# Reading a Binder Interface on Molybdopterin Synthase, Change by Change

## The surface being covered

The target is the catalytic subunit of molybdopterin synthase, an enzyme that helps build the molybdenum cofactor. The binder is a small helical protein of 92 residues. It covers a patch where a greasy, aromatic floor lies beside charged groups, so both nonpolar and polar side chains have something to meet.

Target sequence: MARPVVSIQTADFDLSDEVAALRAGDGGIGAIASFVGTVRDRNDGTGVSALELEHYPGMTERAIEAMVDEARKRFPILGVRVVHRVGPLRPLDQIVLVAVTSPHRGAAFQACEFLMDYLKTQAPFWKKETTPDGARWVDARVSDDAALARWGIAAGNAVGSAPSGAPSGAPGGAAGDGAPA

Starting binder sequence: MSLEELKEKVKELLEYVKKNAKSMSKEEKLKYFEQIEKLGDELQKLTGDLSVMWEGFDRMTEIKQGLIDEVFSPGRLGELERLFLEVIAKAQ

Folding the sequences together gives this model.
């Protein structure tokens, strides 16, 4: 009963449990690399920063699965787990987990970093933005030309490369404060 | 379904929506957008190409921002149809 590679959920996750499940039963693993993204308290050391995320059910999962498939082509990885939270999140809350197993330390780190850069820039999530006129949902993807260039991810080449929230698909501008996908 | 069947469904649905969008309520437009997105899902399943689904994400973003009438303009619907047909043609 293996866990799915990708989970989009409102519930929190436990890094230790996820890593234990990912490494179970595979003696070829020599390294595990993981990253956990959290909500930062950037603008108010005493207040509450609101972050609320929404995904596109079905589509977001398939896009992230395609990103994982690309990582498997590029790096000798054995297992992958991605958990991304949606809904309201508060400072210090966990947002996203990426965990990768590989025979080798270098590949595990590279694949983990590749997946986080890919998710941050390309995964289709919306972020709730509150204005004087009310709340609205905007594209949560983060613009990062250096990361895209490092990995060779371009709009026409990447499986998960979609434009930011602008019409006609161009990548979005400098981005928001929240964690991306 | 086959790519040829998908192509014909795309043409039929988008021609109908382009012809009738001015008379559609917002609720009707959303129901048709859902149908268009299901065709995008089938295209991704048949080809592995995510371009139409990504375009769907961008258009849903515009809808969430109150721009549904612009998304359903004949020019924008024409652009979406062309994208579908380009992806289908590339896969054939």
């Amino acid at each position: 009963m293996a866990r799915p590679v990708v989970s989009i959920q409102t519930a929190d996750f436990d890094l230790s449990d996820e890593v234990a499940a990912l490494r179970a039963g595979d003696g070829g693993i020599g390294a595990i690399a993981s990253f956990v993204g959290t909500v930062r308290d950037r603008n108010d050391g005493t207040g509450v920063s609101a972050l609320e995320l929404e995904h596109y059910p079905g589509m977001t999962e398939r896009a992230i699965e395609a990103m994982v498939d690309e990582a498997r082509k590029r790096f000798p990885i054995l297992g992958v787990r991605v958990v991304h939270r949606v809904g309201p999140l508060r400072p210090l809350d966990q947002i996203v987990l990426v965990a990768v197993t590989s025979p080798h330390r270098g590949a595990a780190f590279q694949a983990c970093e590749f997946l986080m850069d890919y998710l941050k820039t390309q995964a289709p999530f919306w972020k709730k933005e509150t204005t004087p006129d009310g709340a609205r949902w905007v594209d949560a993807r983060v613009s990062d030309d250096a990361a895209l260039a490092r990995w060779g991810i371009a709009a026409g080449n990447a499986v998960g490369s979609a434009p930011s929230g602008a019409p006609s698909g161009a990548p979005g501008g400098a981005a928001g404060d929240g964690a991306p996908a | 379904m086959s790519l040829e069947e998908l192509k014909e469904k795309v043409k039929e649905l988008l021609e109908y929506v382009k012809k009738n969008a001015k008379s559609m309520s917002k609720e009707e437009k959303l129901k048709y957008f859902e149908q268009i997105e299901k065709l995008g899902d089938e295209l991704q399943k048949l080809t592995g190409d995510l371009s139409v689904m990504w375009e769907g994400f961008d258009r849903m973003t515009e809808i969430k921002q109150g721009l549904i009438d612009e998304v359903f303009s004949p020019g924008r619907l024409g652009e979406l149809e062309r994208l579908f047909l380009e992806v289908i043609a590339k896969a054939q």

On the target, Tyr56, Met59, Pro124, Phe125 and Trp126 supply most of the greasy floor, while Glu54, Arg62, Asp139 and Arg141 supply charge. The binder meets them mainly with its third helix. There Trp54 and Phe57 lie on the greasy floor, Met60 touches Tyr56 and Trp126, and Lys64 forms a salt bridge with Glu54. From the second helix, Asp41 pairs with Arg62.

Structures and outcomes here are all computed, judged on the modelled interface, and none is measured in a laboratory. Each round applies its changes to the incumbent, the best design so far, and a variant replaces the incumbent only if it is predicted to do better.

## T61W, E62F, K64F

Q: All three positions are on the binder's third helix. Thr61 hydrogen-bonds to and packs against target Trp126, Glu62 has no steady contact, and Lys64 pairs with Glu54 while lying on Trp126 and Trp137. How would T61W, E62F and K64F together change the binder's engagement with the target?

A: They are predicted to weaken it, by a large margin, so the incumbent stays. The model cannot place this variant reliably, so its new contacts can't be read. One likely factor is that phenylalanine has no charge to offer Glu54, though the three changes are not separated.

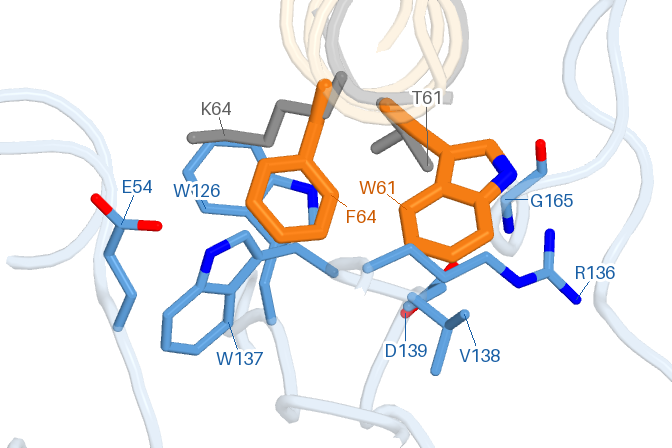
Close-up of T61W and K64F laid onto the earlier design's pose, with old side chains gray, new ones orange and target residues, including Glu54, Trp126 and Trp137, blue. Here and below, any dashes link polar atoms that lie close in one sampled model; some don't hold up in repeat predictions, and the text doesn't count them.

## M60A, E62A, K64L

Q: Met60 packs on target Tyr56 and Trp126, Glu62 has no steady contact, and Lys64 holds its salt bridge with Glu54 and lies on Trp126 and Trp137. Label the M60A, E62A, K64L variant as gain, loss or neutral with respect to binding.

A: Loss, plainly, by prediction; the incumbent stays. The binder shifts in its pose. Ala60 keeps Trp126 but no longer reaches Tyr56, Ala62 only grazes Ser164, Gly165 and Ala166, and Leu64 still packs on both tryptophans without the salt bridge. New hydrogen bonds from Asp58 to Asn157 and from Gln65 to Arg136 don't make up the difference. The smaller side chain at 60 and the missing charge at 64 may both contribute.

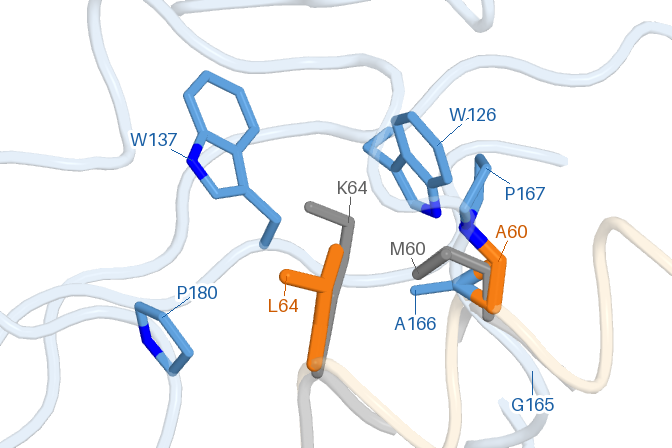
Close-up of K64L and M60A, with the old binder laid onto the new pose and target residues including Trp126, Trp137 and Ala166 drawn.

## E37R, E55R, F57M

Q: On the second helix, Glu37 packs on target Tyr56. On the third, Glu55 has no steady contact, and Phe57 is buried among Met59, Pro124, Phe125, Trp126, Asp139 and Arg141. Is the E37R, E55R, F57M variant a stronger or weaker binder than the incumbent?

A: Weaker, plainly, according to the prediction, and the incumbent stays. No trustworthy placement emerges, so there are no new contacts to interpret. Methionine is greasy but lacks phenylalanine's aromatic ring, which may matter in so aromatic a pocket. The two new arginines could also be responsible.

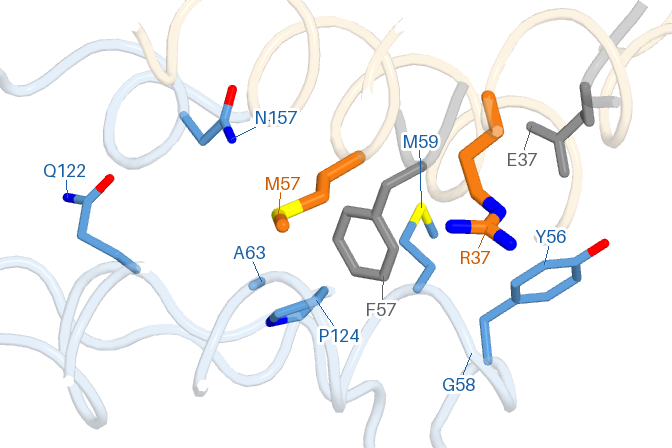
Close-up of F57M and E37R, with target residues including Tyr56, Met59 and Pro124 drawn.

## Q44N, E55D

Q: Gln44, on the second helix, packs on target Arg62. Glu55, on the third, has no steady contact. If it isn't too much trouble, could you say whether Q44N with E55D is likely to hurt the interaction with the target?

A: No, the pair should actually help, with a plain predicted improvement. This variant becomes the incumbent. Yet the shorter Asn44 only brushes Arg62, and Asp55 still touches nothing on the target. The contacts therefore do not explain the gain, and neither change can be credited alone.

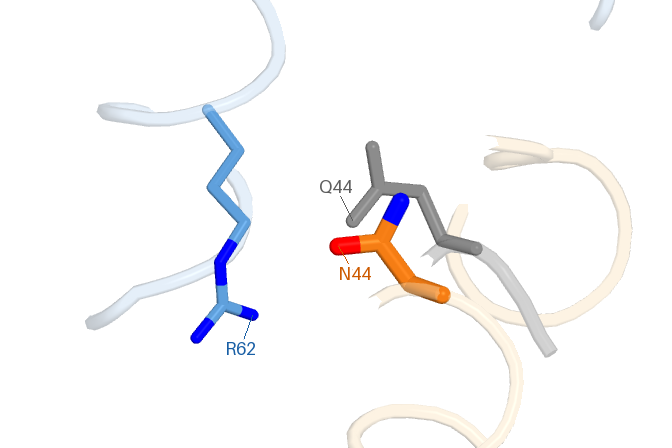
Close-up of Q44N, with target residue Arg62 drawn.

## L14F, D55E, L67K

Q: Leu14 is on the first helix, Asp55 on the third and Leu67 on the fourth, and none has a steady target contact. D55E restores the starting residue at that position. Is this binder improved by the three changes?

A: It appears so, and by a large predicted margin; the variant becomes the incumbent. None of the new side chains steadily touches the target either. The differences appear elsewhere: Asn44 now packs on Arg62, Asp49 hydrogen-bonds to the backbone of Ala162, and Leu50 packs on Ala63. An indirect effect through the binder's own fold is possible, but the contacts do not show which change matters.

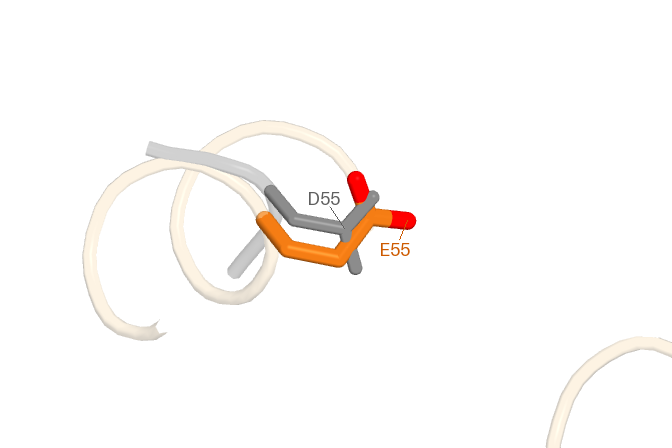
Close-up of D55E, with no target residue close enough to be drawn.

## L50I, T61F, Q65Y

Q: All three residues are on the third helix. Leu50 packs on target Arg62, Ala63 and Gly160 and shares a backbone-to-backbone hydrogen bond with Gly160. Thr61 bonds to and packs on Trp126, and Gln65 hydrogen-bonds to the backbone of Trp137. How would L50I, T61F and Q65Y change the binder's engagement?

A: They are predicted to weaken it greatly, and the incumbent stays. The modelled position is too uncertain to give new contacts. Phenylalanine cannot make the side-chain hydrogen bond that Thr61 makes, a plausible part of the loss, but the other two changes may weigh as much.

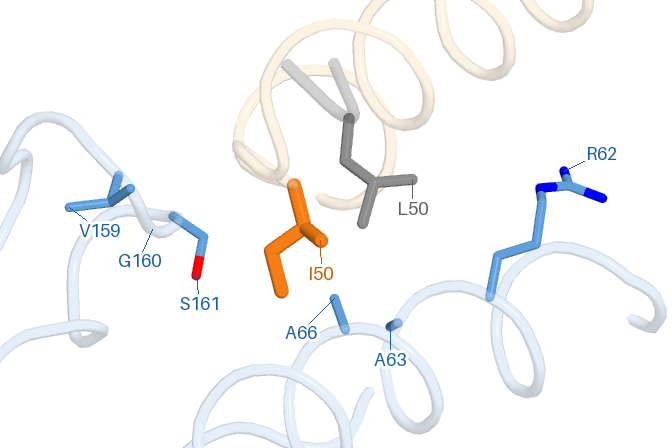
Close-up of L50I, with target residues including Arg62, Ala63 and Gly160 drawn.

## K45Q, F57H

Q: Lys45, on the second helix, sits near target Arg62, which carries the same charge. Phe57, on the third, packs on Tyr56, Pro124, Phe125, Trp126 and Asp139. Label the K45Q, F57H variant as gain, loss or neutral with respect to binding.

A: Loss, and a large one in the prediction, so the incumbent stays. Gln45 removes the like charge but merely grazes Arg62. His57 packs on Met59, Pro124 and Trp126, giving up Tyr56, Phe125 and Asp139. Glu37's hydrogen bond to Tyr56 and Ser51's to Ser161 also vanish. Histidine is more polar than phenylalanine, which probably suits this greasy pocket less well.

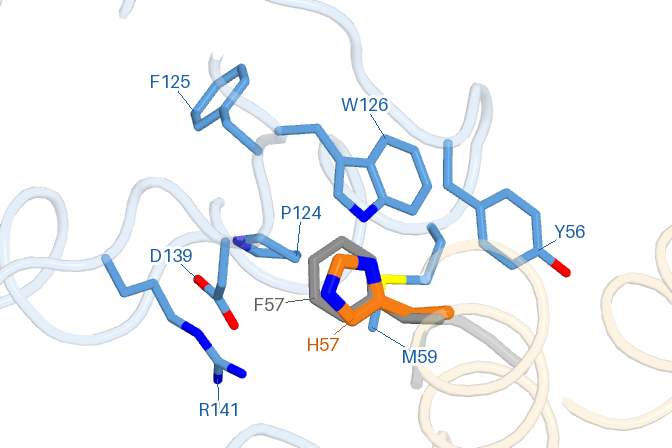
Close-up of F57H, with target residues including Met59, Pro124, Phe125 and Trp126 drawn.

## D41M, F57L, Q65R

Q: Asp41, on the second helix, forms a salt bridge with target Arg62. On the third, Phe57 fills the pocket around Tyr56, Pro124, Phe125, Trp126 and Asp139, and Gln65 bonds to the backbone of Trp137. Is the D41M, F57L, Q65R variant a stronger or weaker binder than the incumbent?

A: Weaker, and by a wide predicted margin; the incumbent stays. The pose shifts. Met41 packs on Met59 instead of pairing with Arg62, Leu57 keeps Tyr56 and Pro124 and adds Met59 but loses Trp126, and Arg65 finds no steady partner. Losing the charge pairing at 41 is one likely cost, although the three changes can't be untangled.

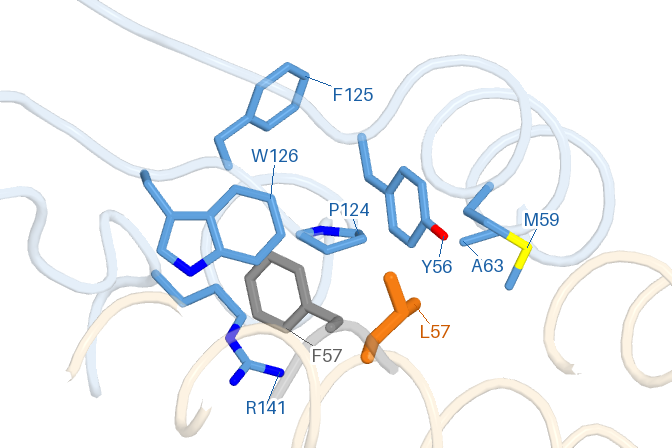
Close-up of F57L, with target residues including Tyr56, Met59, Pro124 and Trp126 drawn.

## E37Q, G56L, K90R

Q: Glu37, on the second helix, hydrogen-bonds to and packs on target Tyr56. Gly56, on the third, just touches the same tyrosine, and Lys90, on the fifth, skims Ala162 and Pro163. If it isn't too much trouble, could you say whether E37Q, G56L and K90R are likely to hurt the interaction?

A: No, together they should help, with a plain predicted improvement, and this variant becomes the incumbent. Gln37 only grazes Tyr56 and Arg90 only grazes Pro167, but Leu56 now packs on Tyr56, joined there by Met53 and Met60. Asn44 stops packing on Arg62. Leucine offers a greasy side chain where glycine has none, which may account for part of the gain.

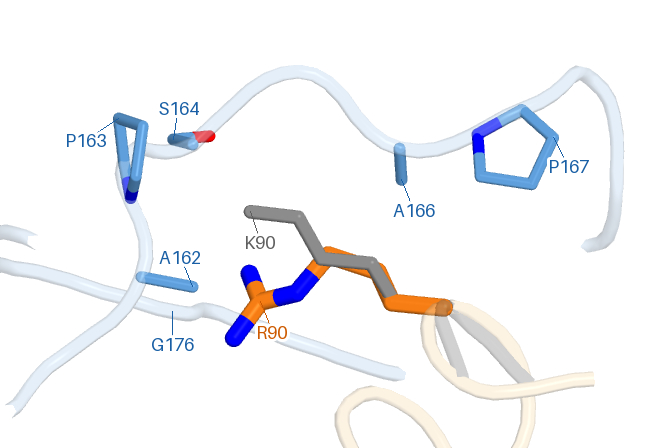
Close-up of K90R, with the old binder laid onto the new pose and target residues including Ala162, Pro163 and Pro167 drawn.

## R82Y, L83H

Q: Arg82 and Leu83 are neighbors on the binder's fifth helix, and neither has a steady contact with the target. Is this binder improved by R82Y and L83H?

A: It appears not; the prediction is about level, and the incumbent stays. Tyr82 gains packing on target Gly169, while His83 still touches nothing steadily. A single contact with a residue as small as glycine probably adds little.

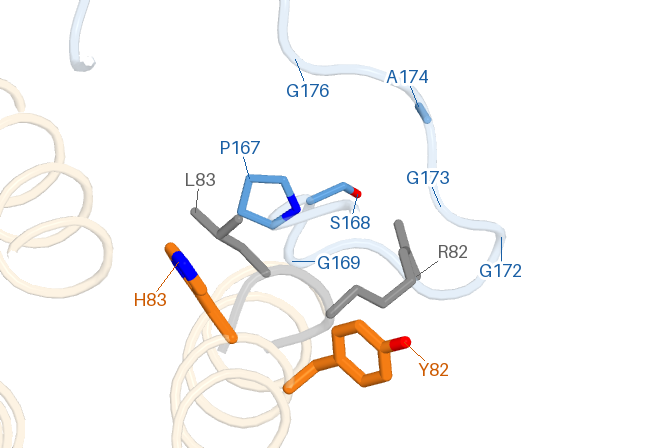
Close-up of R82Y and L83H, with target residues including Pro167, Ser168 and Gly169 drawn.

## L50S, K64W

Q: On the third helix, Leu50 packs on target Arg62, Ala63 and Gly160 and shares a backbone hydrogen bond with Gly160. Lys64 pairs with Glu54 and lies on Trp126 and Trp137. How would L50S and K64W change the binder's engagement?

A: A large weakening is predicted, and the incumbent stays. The pose shifts, Ser50 has no steady contact, and Trp64 packs on Trp137 alone. Trp54 loses its hydrogen bond to the backbone of Val159, and Asp58 loses its bond to Asn157. Serine is small and polar, so it likely replaces leucine's greasy contacts poorly; the lost charge at 64 may add to the damage.

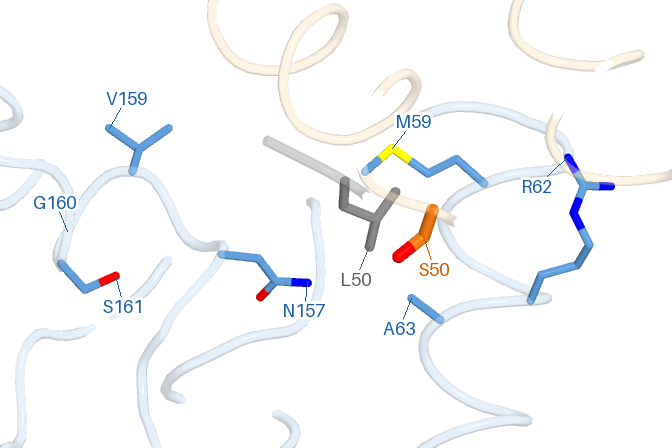
Close-up of L50S, with target residues including Arg62, Ala63 and Gly160 drawn.

## L50P, F57Y, R90K

Q: Leu50 and Phe57, on the third helix, hold the contacts already described: Leu50 with target Arg62, Ala63 and Gly160, Phe57 with the pocket from Tyr56 to Asp139. Arg90, on the fifth, grazes Pro167. Label the L50P, F57Y, R90K variant as gain, loss or neutral.

A: Loss, again predicted to be large, with the incumbent kept. In a shifted pose, Pro50 and Lys90 have no steady contacts. Tyr57 stays on Pro124, Trp126 and Asp139 and adds hydrogen bonds to Asp139 and the backbone of Phe125, yet these don't rescue the variant. Proline generally fits poorly within a helix, a likely contributor here.

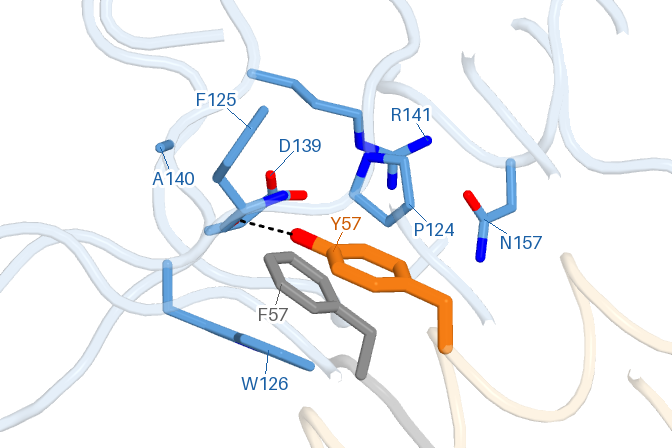
Close-up of F57Y, with target residues including Pro124, Phe125, Trp126 and Asp139 drawn.

## S51I, F57L

Q: Ser51 barely meets target Ser161, and Phe57 packs on Tyr56, Pro124, Phe125, Trp126 and Asp139. Both are on the third helix. Is the S51I, F57L variant a stronger or weaker binder than the incumbent?

A: Weaker, plainly, in the prediction; the incumbent stays. Ile51 makes a hydrogen bond to Ser161 through its own backbone. Leu57 keeps Tyr56, Pro124 and Trp126 but drops Phe125 and Asp139. Elsewhere, Trp54 gains Val159 but loses Arg141, and Thr61 no longer packs on Trp126. Leucine is smaller than phenylalanine and has no ring, so it probably fills the pocket less fully.

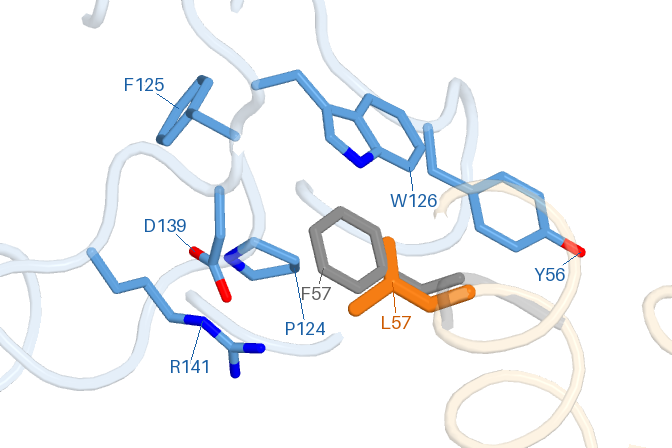
Close-up of F57L, with target residues including Tyr56, Pro124, Phe125 and Asp139 drawn.

## W54V, L56I, F57I

Q: These three share the third helix. Trp54 packs on target Met59, Pro124, Arg141 and Asn157 and bonds to the backbone of Val159, Leu56 packs on Tyr56, and Phe57 fills its aromatic pocket. If it isn't too much trouble, could you say whether W54V, L56I and F57I are likely to hurt the interaction?

A: Yes, they likely hurt it, and the predicted drop is large. The incumbent stays. The binder has no dependable modelled position, so new contacts can't be described. Two aromatic side chains give way to smaller ones without rings, which plausibly costs much of the greasy contact.

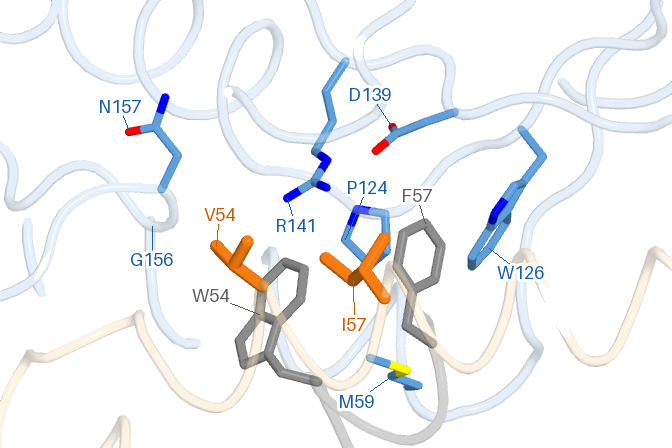
Close-up of F57I and W54V, with target residues including Met59, Pro124, Trp126 and Asn157 drawn.

## L50F, M53R, M60R

Q: Along the third helix, Leu50 packs on target Arg62, Ala63 and Gly160, Met53 on Tyr56 and Met59, and Met60 on Tyr56 and Trp126. Is this binder improved by L50F, M53R and M60R?

A: It appears not; binding is predicted to worsen greatly, and the incumbent stays. The variant's placement is too unsure for its contacts to be read. Two positive charges now replace greasy side chains that face mostly greasy residues, a likely source of trouble, though L50F may share the blame.

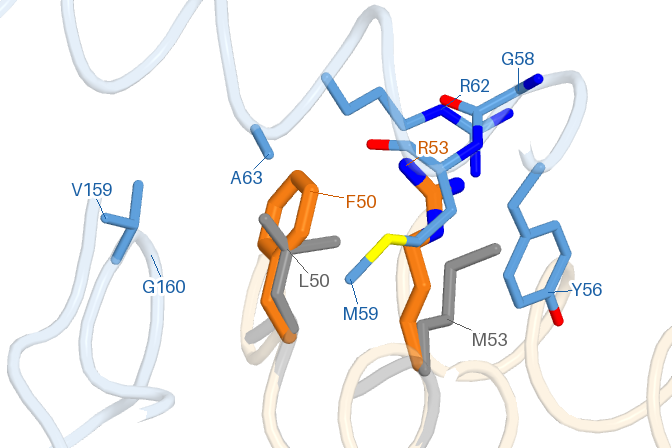
Close-up of L50F and M53R laid onto the earlier design's pose, with target residues including Tyr56, Met59, Arg62 and Gly160 drawn.

## F57L, M60F, E86L

Q: Phe57 and Met60, on the third helix, both pack on target Tyr56 and Trp126, with Phe57 also reaching Pro124, Phe125 and Asp139. Glu86, on the fifth, has no steady contact. How would F57L, M60F and E86L change the binder's engagement?

A: They are predicted to weaken it by a large margin, so the incumbent stays. No pose can be trusted, and the new contacts remain unknown. An aromatic ring is removed at 57 and another added at 60; the result suggests that the two sites are not interchangeable, without showing which change costs more.

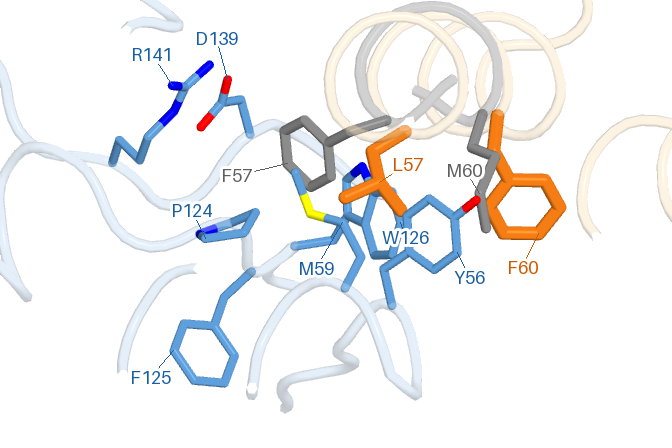
Close-up of F57L and M60F laid onto the earlier design's pose, with target residues including Tyr56, Pro124 and Trp126 drawn.

## L50V, F57Q, E86D

Q: Leu50 packs on target Arg62, Ala63 and Gly160, Phe57 occupies the pocket formed by Tyr56, Pro124, Phe125, Trp126 and Asp139, and Glu86 touches nothing steadily. Label the L50V, F57Q, E86D variant as gain, loss or neutral.

A: Loss, with a large predicted drop, and the incumbent stays. The modelled binding position is unreliable, leaving no new contacts to read. Glutamine is polar and has no ring, so it is probably a poor substitute for phenylalanine among greasy residues.

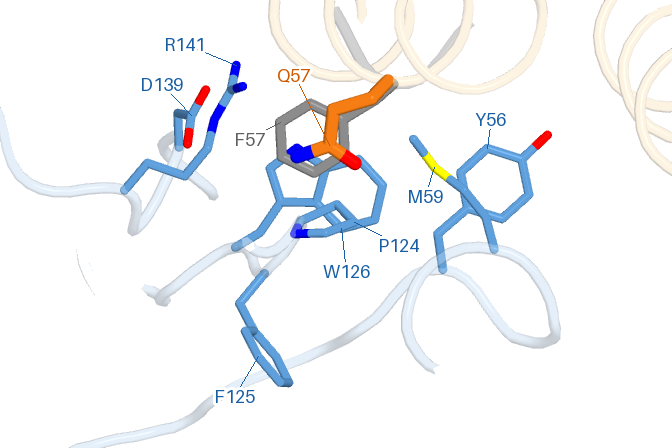
Close-up of F57Q, with target residues including Tyr56, Pro124, Phe125 and Trp126 drawn.

## The best design

The overall best is the variant from the E37Q, G56L, K90R round, predicted to be far better than the start. It also carries L14F, Q44N and L67K, while position 55 is back to its original glutamate.

Final binder sequence: MSLEELKEKVKELFEYVKKNAKSMSKEEKLKYFEQIQKLGDELNKLTGDLSVMWELFDRMTEIKQGKIDEVFSPGRLGELERLFLEVIARAQ

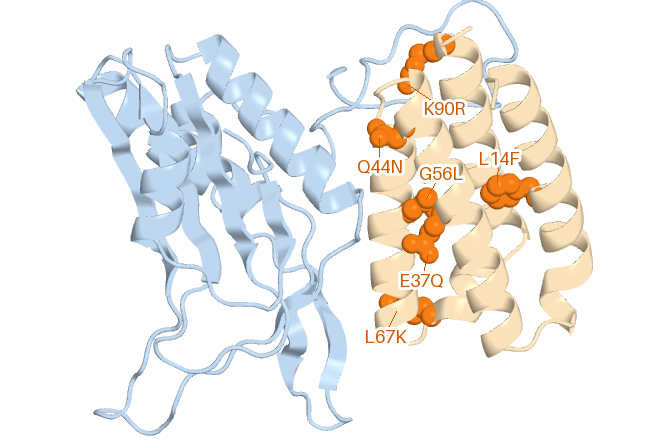
The whole final complex, with the target pale blue, the binder pale orange and the side chains that differ from the start shown as orange spheres.

## What this target wants from a binder

The predictions favor a third helix with a greasy face. Phe57 is the clearest case: methionine, histidine, leucine, tyrosine, isoleucine and glutamine all appear there in losing variants, always alongside other changes. A large, nonpolar aromatic is the safest choice. Trp54 spans Met59, Pro124, Arg141 and Asn157, and its one replacement, by valine, comes in a losing set.

Leu50 is best left alone. Isoleucine, serine, proline, phenylalanine and valine all accompany large predicted losses, though never by themselves. Met53 and Met60 suit greasy side chains, with arginine a doubtful choice at either. Leucine at 56 adds contact with Tyr56 and belongs to a winning set.

Polar partners matter around this greasy core. The predictions favor keeping Lys64 for Glu54, Asp41 for Arg62, Thr61 for Trp126 and Gln65 for the backbone of Trp137. Every variant that replaces one of them loses, but none tests it alone. Asn44 hydrogen-bonds to Arg62 in the final model and is a reasonable choice there.

Finally, contacts don't tell the whole story. One large predicted gain comes from changes that never steadily touch the target, so positions away from the interface deserve attention too, even when the reason for their effect remains unknown.